Client: My target is a DinB-like domain-containing protein from Chloroflexota, and I have a 71-residue minibinder. How does it sit?

Target sequence: MPASDDTATIKAKLNDERAKLLESFANLPREAMLKPFGDAGWTIKDLLAHVAMAESVNVKFAKMMVTRETPVQLKELAADYPDFPGEFELDKFNAWMTERWRAKSLDEILAALNATRADTLAWLDMLTPEQLERSGAHAVWGDQSVRQMLRILVIHDKFHRGDIEKRKA

Starting design: RRERLAELFGEEGLEELVEFAVENVSKRAEGASREELYERIKAMLSDFIKPSKEEIEEMARYVLEVFEERR

Modelled complex:
Amino acid sequence: MPASDDTATIKAKLNDERAKLLESFANLPREAMLKPFGDAGWTIKDLLAHVAMAESVNVKFAKMMVTRETPVQLKELAADYPDFPGEFELDKFNAWMTERWRAKSLDEILAALNATRADTLAWLDMLTPEQLERSGAHAVWGDQSVRQMLRILVIHDKFHRGDIEKRKA
Amino acid sequence: RRERLAELFGEEGLEELVEFAVENVSKRAEGASREELYERIKAMLSDFIKPSKEEIEEMARYVLEVFEERR
Repeated sequence: MPASDDTATIKAKLNDERAKLLESFANLPREAMLKPFGDAGWTIKDLLAHVAMAESVNVKFAKMMVTRETPVQLKELAADYPDFPGEFELDKFNAWMTERWRAKSLDEILAALNATRADTLAWLDMLTPEQLERSGAHAVWGDQSVRQMLRILVIHDKFHRGDIEKRKA
Repeated sequence: RRERLAELFGEEGLEELVEFAVENVSKRAEGASREELYERIKAMLSDFIKPSKEEIEEMARYVLEVFEERR
């Protein structure tokens, strides 16, 4: 039952899916990683940038659920992104973050992919069962627990591995 | 339907994403019109699926169908 996984099970799934994700592009030359696909000109590098960015944002939101004693809302992430212009709005925030992450080099993205996952795993090791149930209001996903935010990371790695496999063929 | 989505996104993670989306829409479905549910599902999926809008719409239709079959 994925919705009830404990931290040990979630950690095992995160490790397994990340290993499979890394393997999916391990033998690709740099030019293949930078080859545009589709109308928007995205590349495999851009998909990986998206994976790392999404993990960073989701974990920051989950950390707020643990540290706050009152219910949290996703818009409170604005405190962690002082350079973001104007009032927090999810679509504008996502667009702003996407362009910042897509501007990074391939080497920067690969380093960030590893660093964000290492941070997630280290934080996961510190969680209690009670903290796993802390929750917040996601602007589009609705009420989410820490457990649910971590589970989305597992799904995200798996889904985009399929995306990469399709694109490299 | 599902076969088309597997062609677009591959088989990996497809079922898990659909299940997660159905679970989340179910939590907030009371009183919502079909059109409202569809728009919420699209918003949820746009956090995931990049960059094609048409593919998001196809996935959202499938999620809504699965939700409706289980009501």

Consultant: Mainly through its second and third helices. Binder F20, M44 and F48 gather around target W141, while F9, L17 and I49 meet target F159. Binder E12 and E16 form salt bridges with target R161 and K158, and a loop lies against target W42. Every structure and outcome here is computed, with no measured affinity behind it.

Client: What does L17E+A21L do to the binder?

Consultant: It is expected to hurt. E17 gains a salt bridge to target K158 and L21 reaches target W141, but a charge now lies against target F159, which may cost more than those contacts return.

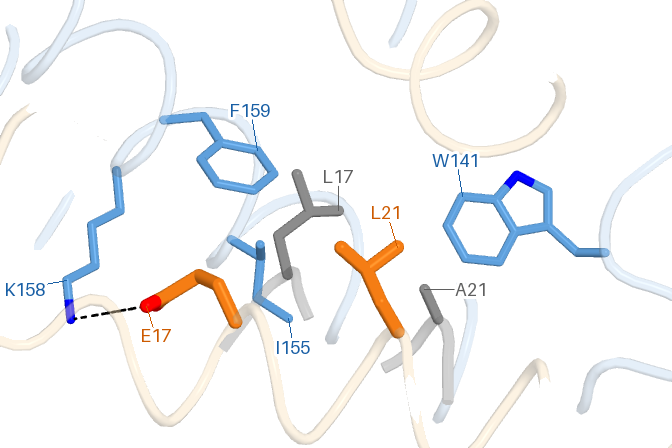
L17E+A21L near target W141, I155, K158 and F159, with old side chains gray, new ones orange and target residues blue. Throughout, dashed lines are the polar contacts of just the one model drawn; a bond that most other predictions lack is treated as absent in the text.

Client: And G13L+E16K?

Consultant: The modelled interface deteriorates sharply, and no reliable pose emerges. Any explanation is tentative, but K16 replaces the acid paired with target K158 with a like charge, and leucine may crowd the spot glycine occupied.

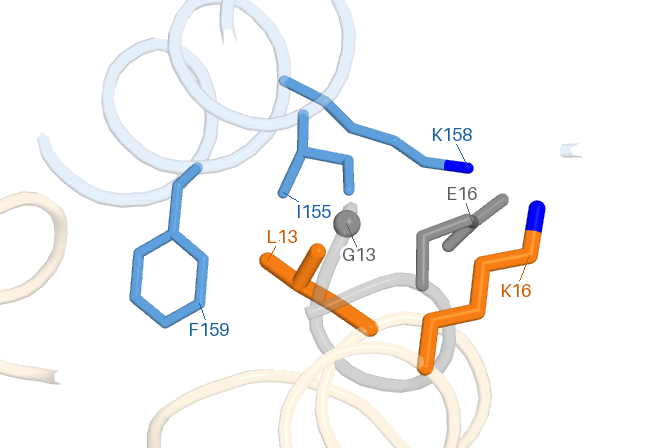
G13L+E16K near target I155, K158 and F159.

Client: What about E12Y+E16S+L17G+D47F?

Consultant: Expect it to hurt badly. The salt bridges to target R161 and K158 disappear, G17 hardly reaches target F159, and F47 trades side-chain hydrogen bonds to target N94 and W141 for packing.

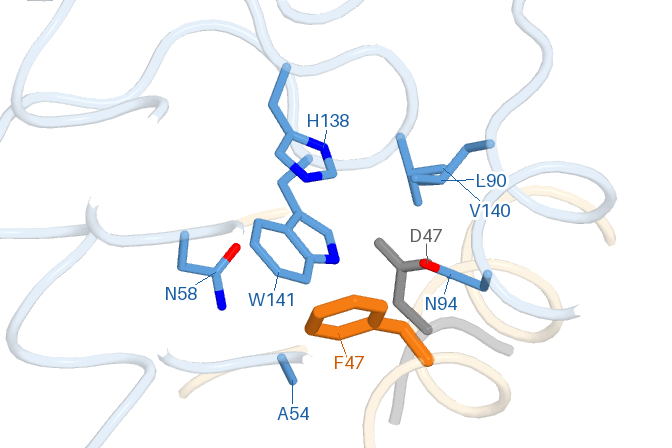
D47F near target N94 and W141.

Client: How does E7R+F9M+L17F+F48M fare?

Consultant: The model deteriorates greatly. R7 loses the backbone hydrogen bond to target K166, and M48 lacks phenylalanine's packing against target I152 and I155. M9 and F17 still touch target F159, so lost hydrophobic contact at 48 is one plausible cause.

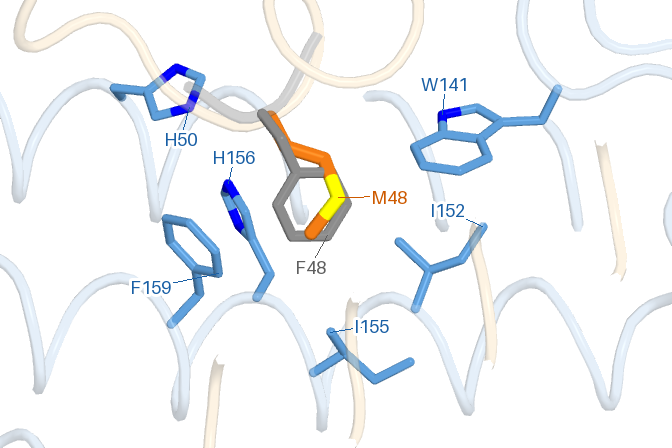
F48M near target W141, I152, I155 and H156.

Client: And L17N+K50P?

Consultant: That is expected to hurt considerably. N17 puts a polar amide against target F159, probably a poor match. P50 keeps target W42 but exchanges target H50 for L47, and may constrain the loop.

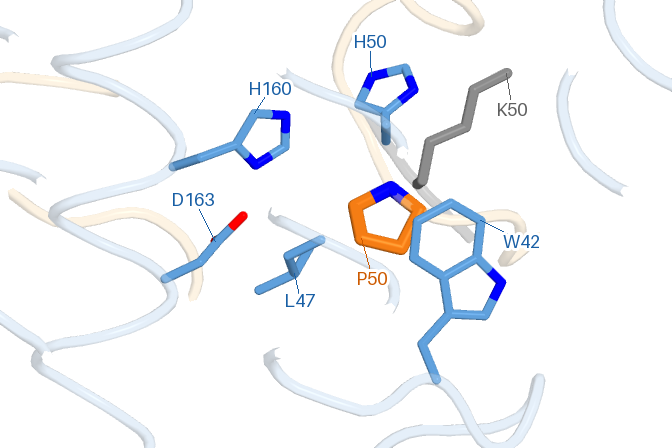
K50P near target W42, L47 and H50.

Client: What happens with E16D+A21V+N24K+K50I?

Consultant: The modelled interface improves, making this variant the current lead. D16 keeps the salt bridge to target K158, and V21 packs against target W141, which alanine only grazed. K24 retains the hydrogen bond to target Q144 and adds others to Q148 and the D143 backbone. I50 adds target L47 to its W42 and H50 contacts. Better hydrophobic fit and extra hydrogen bonds could both contribute, but no swap is isolated.

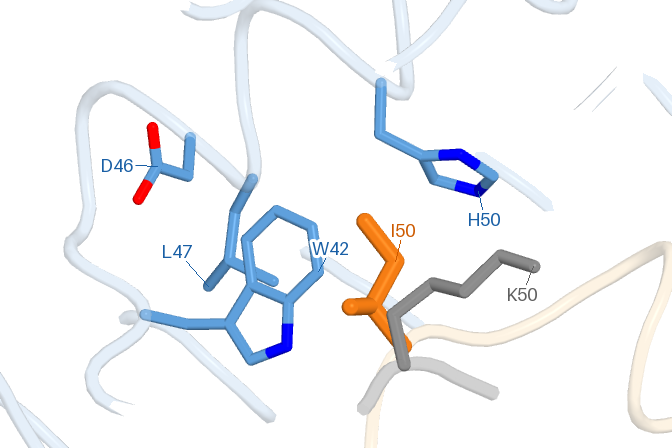
K50I near target W42, L47 and H50.

Client: Building on that, G13A+K27E?

Consultant: This pair is expected to help, and joins the previous four swaps in the current lead. Alanine's methyl rests on target K158 and F159, which glycine scarcely touched, and alanine generally favors helices. E27 hydrogen-bonds to target Q148, where lysine had no stable contact. The gain comes despite binder D47 losing its hydrogen bonds to target N94 and W141.

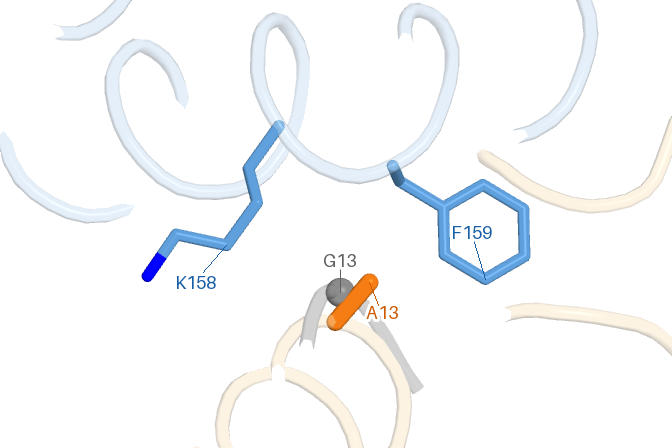
G13A near target K158 and F159.

Client: What about A13K+E27K+M44G+I50L?

Consultant: The modelled interface deteriorates severely. K13 finds a salt bridge to target D163 and L50 keeps target W42 and H50. However, K27 gives up the bond to target Q148, and G44 strips away most packing on target V140 and W141, a likely cost.

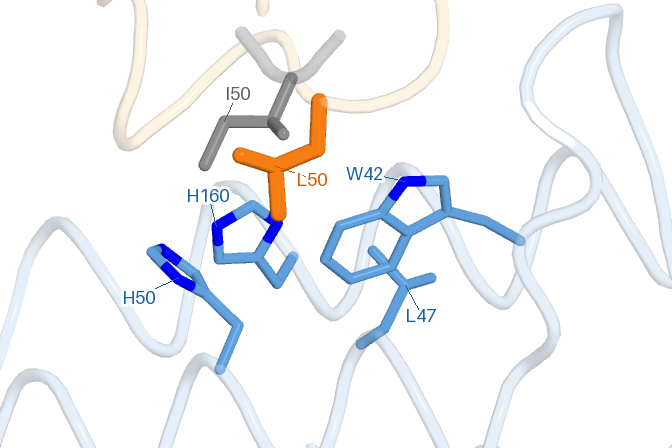
I50L near target W42, H50 and H160.

Client: And E12D+A13W+D16Q+R28T?

Consultant: It should hurt a great deal. Both salt bridges to target K158 go, though Q16 still hydrogen-bonds there. T28 loses the bond to the target V140 backbone. W13 touches target F159, but its bulk may displace the helix, since binder L17 and F20 also lose contacts.

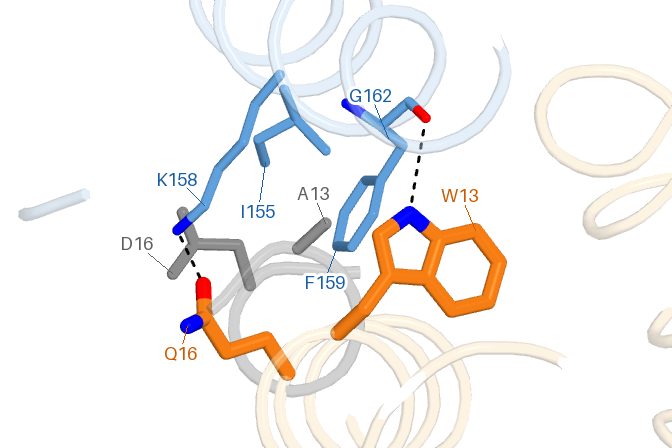
A13W+D16Q near target I155, K158 and F159.

Client: How about F9H+E23K+M44L+F48M?

Consultant: Here the model deteriorates markedly. H9 adds a hydrogen bond to target D163, but K23 forfeits the salt bridge to target R151. L44 leaves target V140, and M48 packs against target I152 in place of W141, I155, H156 and F159, apparently thinning the hydrophobic center.

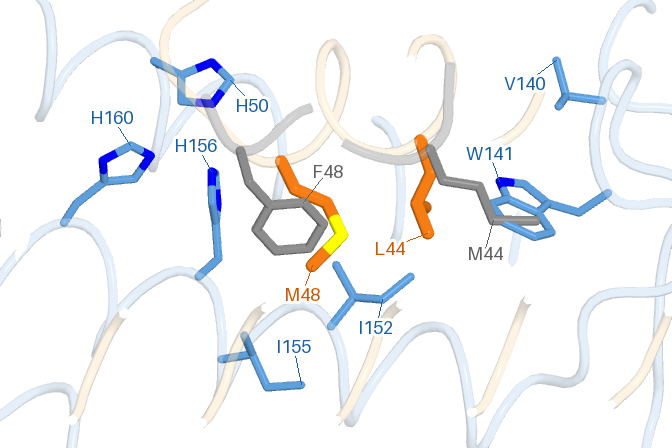
F48M+M44L near target V140, W141, I152 and I155.

Client: What does F20Y+E23R+M44Y+F48I give?

Consultant: A large deterioration in the modelled interface. Both tyrosines preserve their packing partners, and Y20 adds hydrogen bonds to target Q144 and Q148. Yet R23 puts a positive charge beside its former partner, target R151, and I48 misses target I155 and F159. Repulsion and lost packing may outweigh the additions.

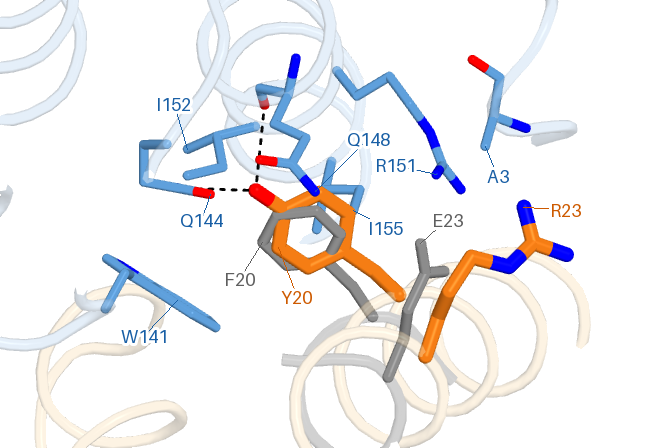
F20Y+E23R near target W141, Q144, Q148 and R151.

Client: And R28M+R71Q?

Consultant: The prediction is essentially unchanged, so the current lead stays. M28 drops the hydrogen bond to the target V140 backbone, but binder R40 picks one up, perhaps compensating. Position 71 has no lasting target contact either way.

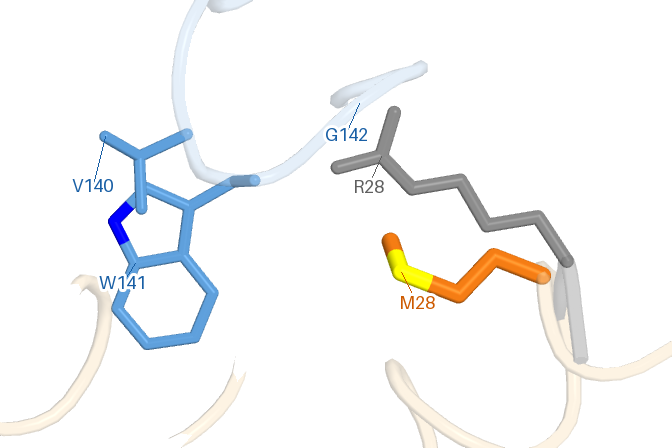
R28M near target V140, W141 and G142.

Client: What about L8T+M44L?

Consultant: That variant is expected to hurt. T8 loses the backbone hydrogen bond to target K166, while L44 still packs against target V140 and W141. The lost bond or leucine's branched shape could matter, but the contacts don't settle which.

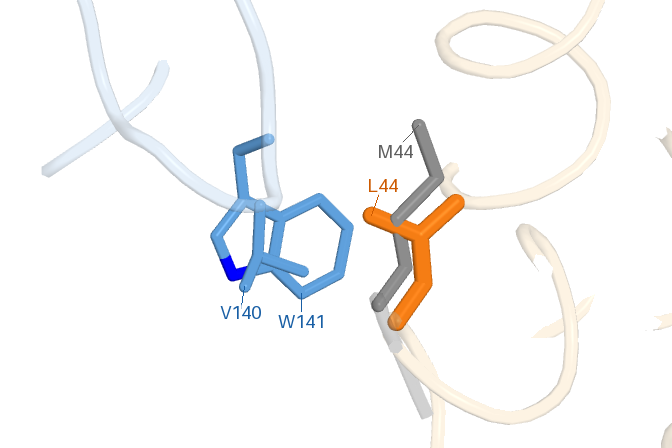
M44L near target V140 and W141.

Client: And A13T+D16W+F48N+P51M?

Consultant: The modelled interface deteriorates steeply. T13 keeps alanine's partners, but W16 cannot form the salt bridge to target K158. Small, polar N48 only brushes the surface phenylalanine covered, and M51 leaves target A40 and W42 for F159. Several anchors seem to weaken together.

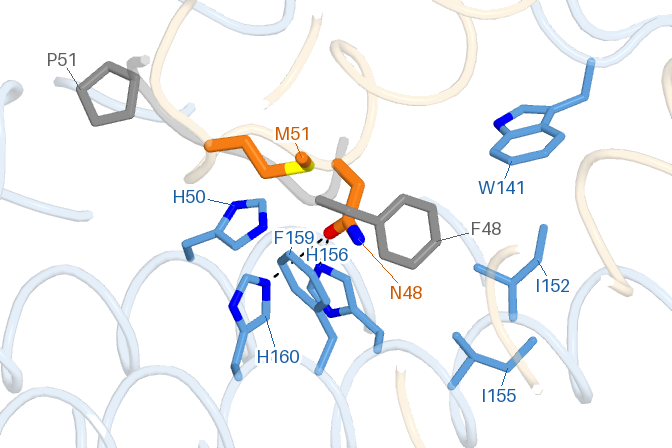
F48N+P51M near target H50, H156, F159 and H160.

Client: How does L8Y+A13Y+L17F+D47E do?

Consultant: It is expected to hurt substantially. Y8 adds packing on target K166 and Y13 reaches target I155, while F17 loses target F159. E47 gains a hydrogen bond to target N94 but drops its backbone bond to target H50. The contacts explain little of so large a decline, though crowding by the new rings is possible.

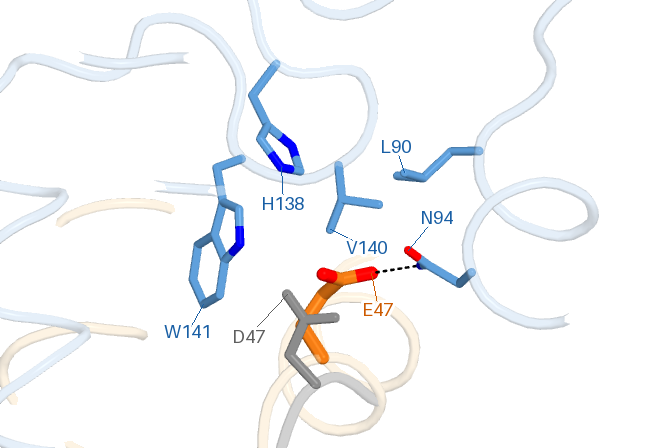
D47E near target N94 and W141.

Client: And L8F+E12Y?

Consultant: The model deteriorates. F8 loses the backbone bond to target K166, and Y12 trades the salt bridge with target K158 for wider packing that takes in target R161 and G162. That extra contact apparently does not repay the polar losses.

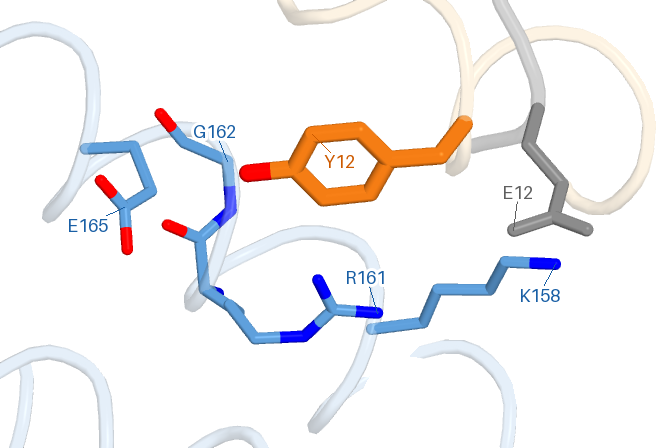
E12Y near target K158, R161 and G162.

Client: Which design comes out best overall?

Consultant: The one carrying G13A+E16D+A21V+N24K+K27E+K50I. Its modelled interface is confident and greatly improved over the start.

Final design: RRERLAELFGEEALEDLVEFVVEKVSERAEGASREELYERIKAMLSDFIIPSKEEIEEMARYVLEVFEERR

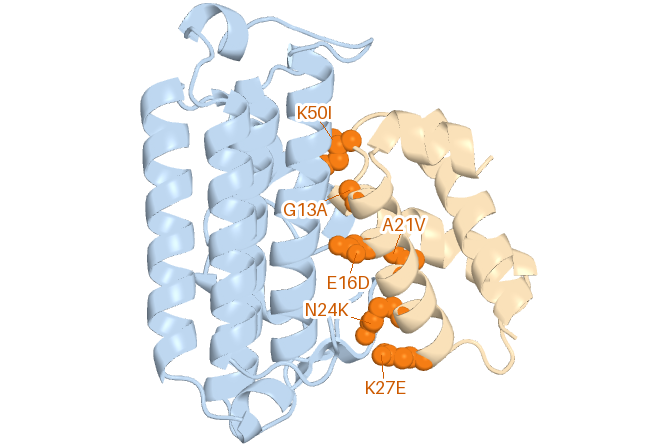
The whole final complex, with the target pale blue, the binder pale orange and side chains that differ from the start as orange spheres.

Client: So what does this target want from a binder?

Consultant: The predictions favor a hydrophobic center: binder F20, V21, M44 and F48 around target W141, with F9, L17 and small A13 against target F159, and I50 and P51 on target W42. Around it, they favor acids at binder 12 and 16 for target K158 and at 23 for target R151, plus K24 and E27 hydrogen-bonding to target Q148. Binder R28 appears replaceable.

They disfavor positive charges facing target K158 or R151, polar residues at binder 17, anything larger than alanine at 13, and replacing F48 or M44. Every variant changes several positions, so these preferences are inferred from combinations.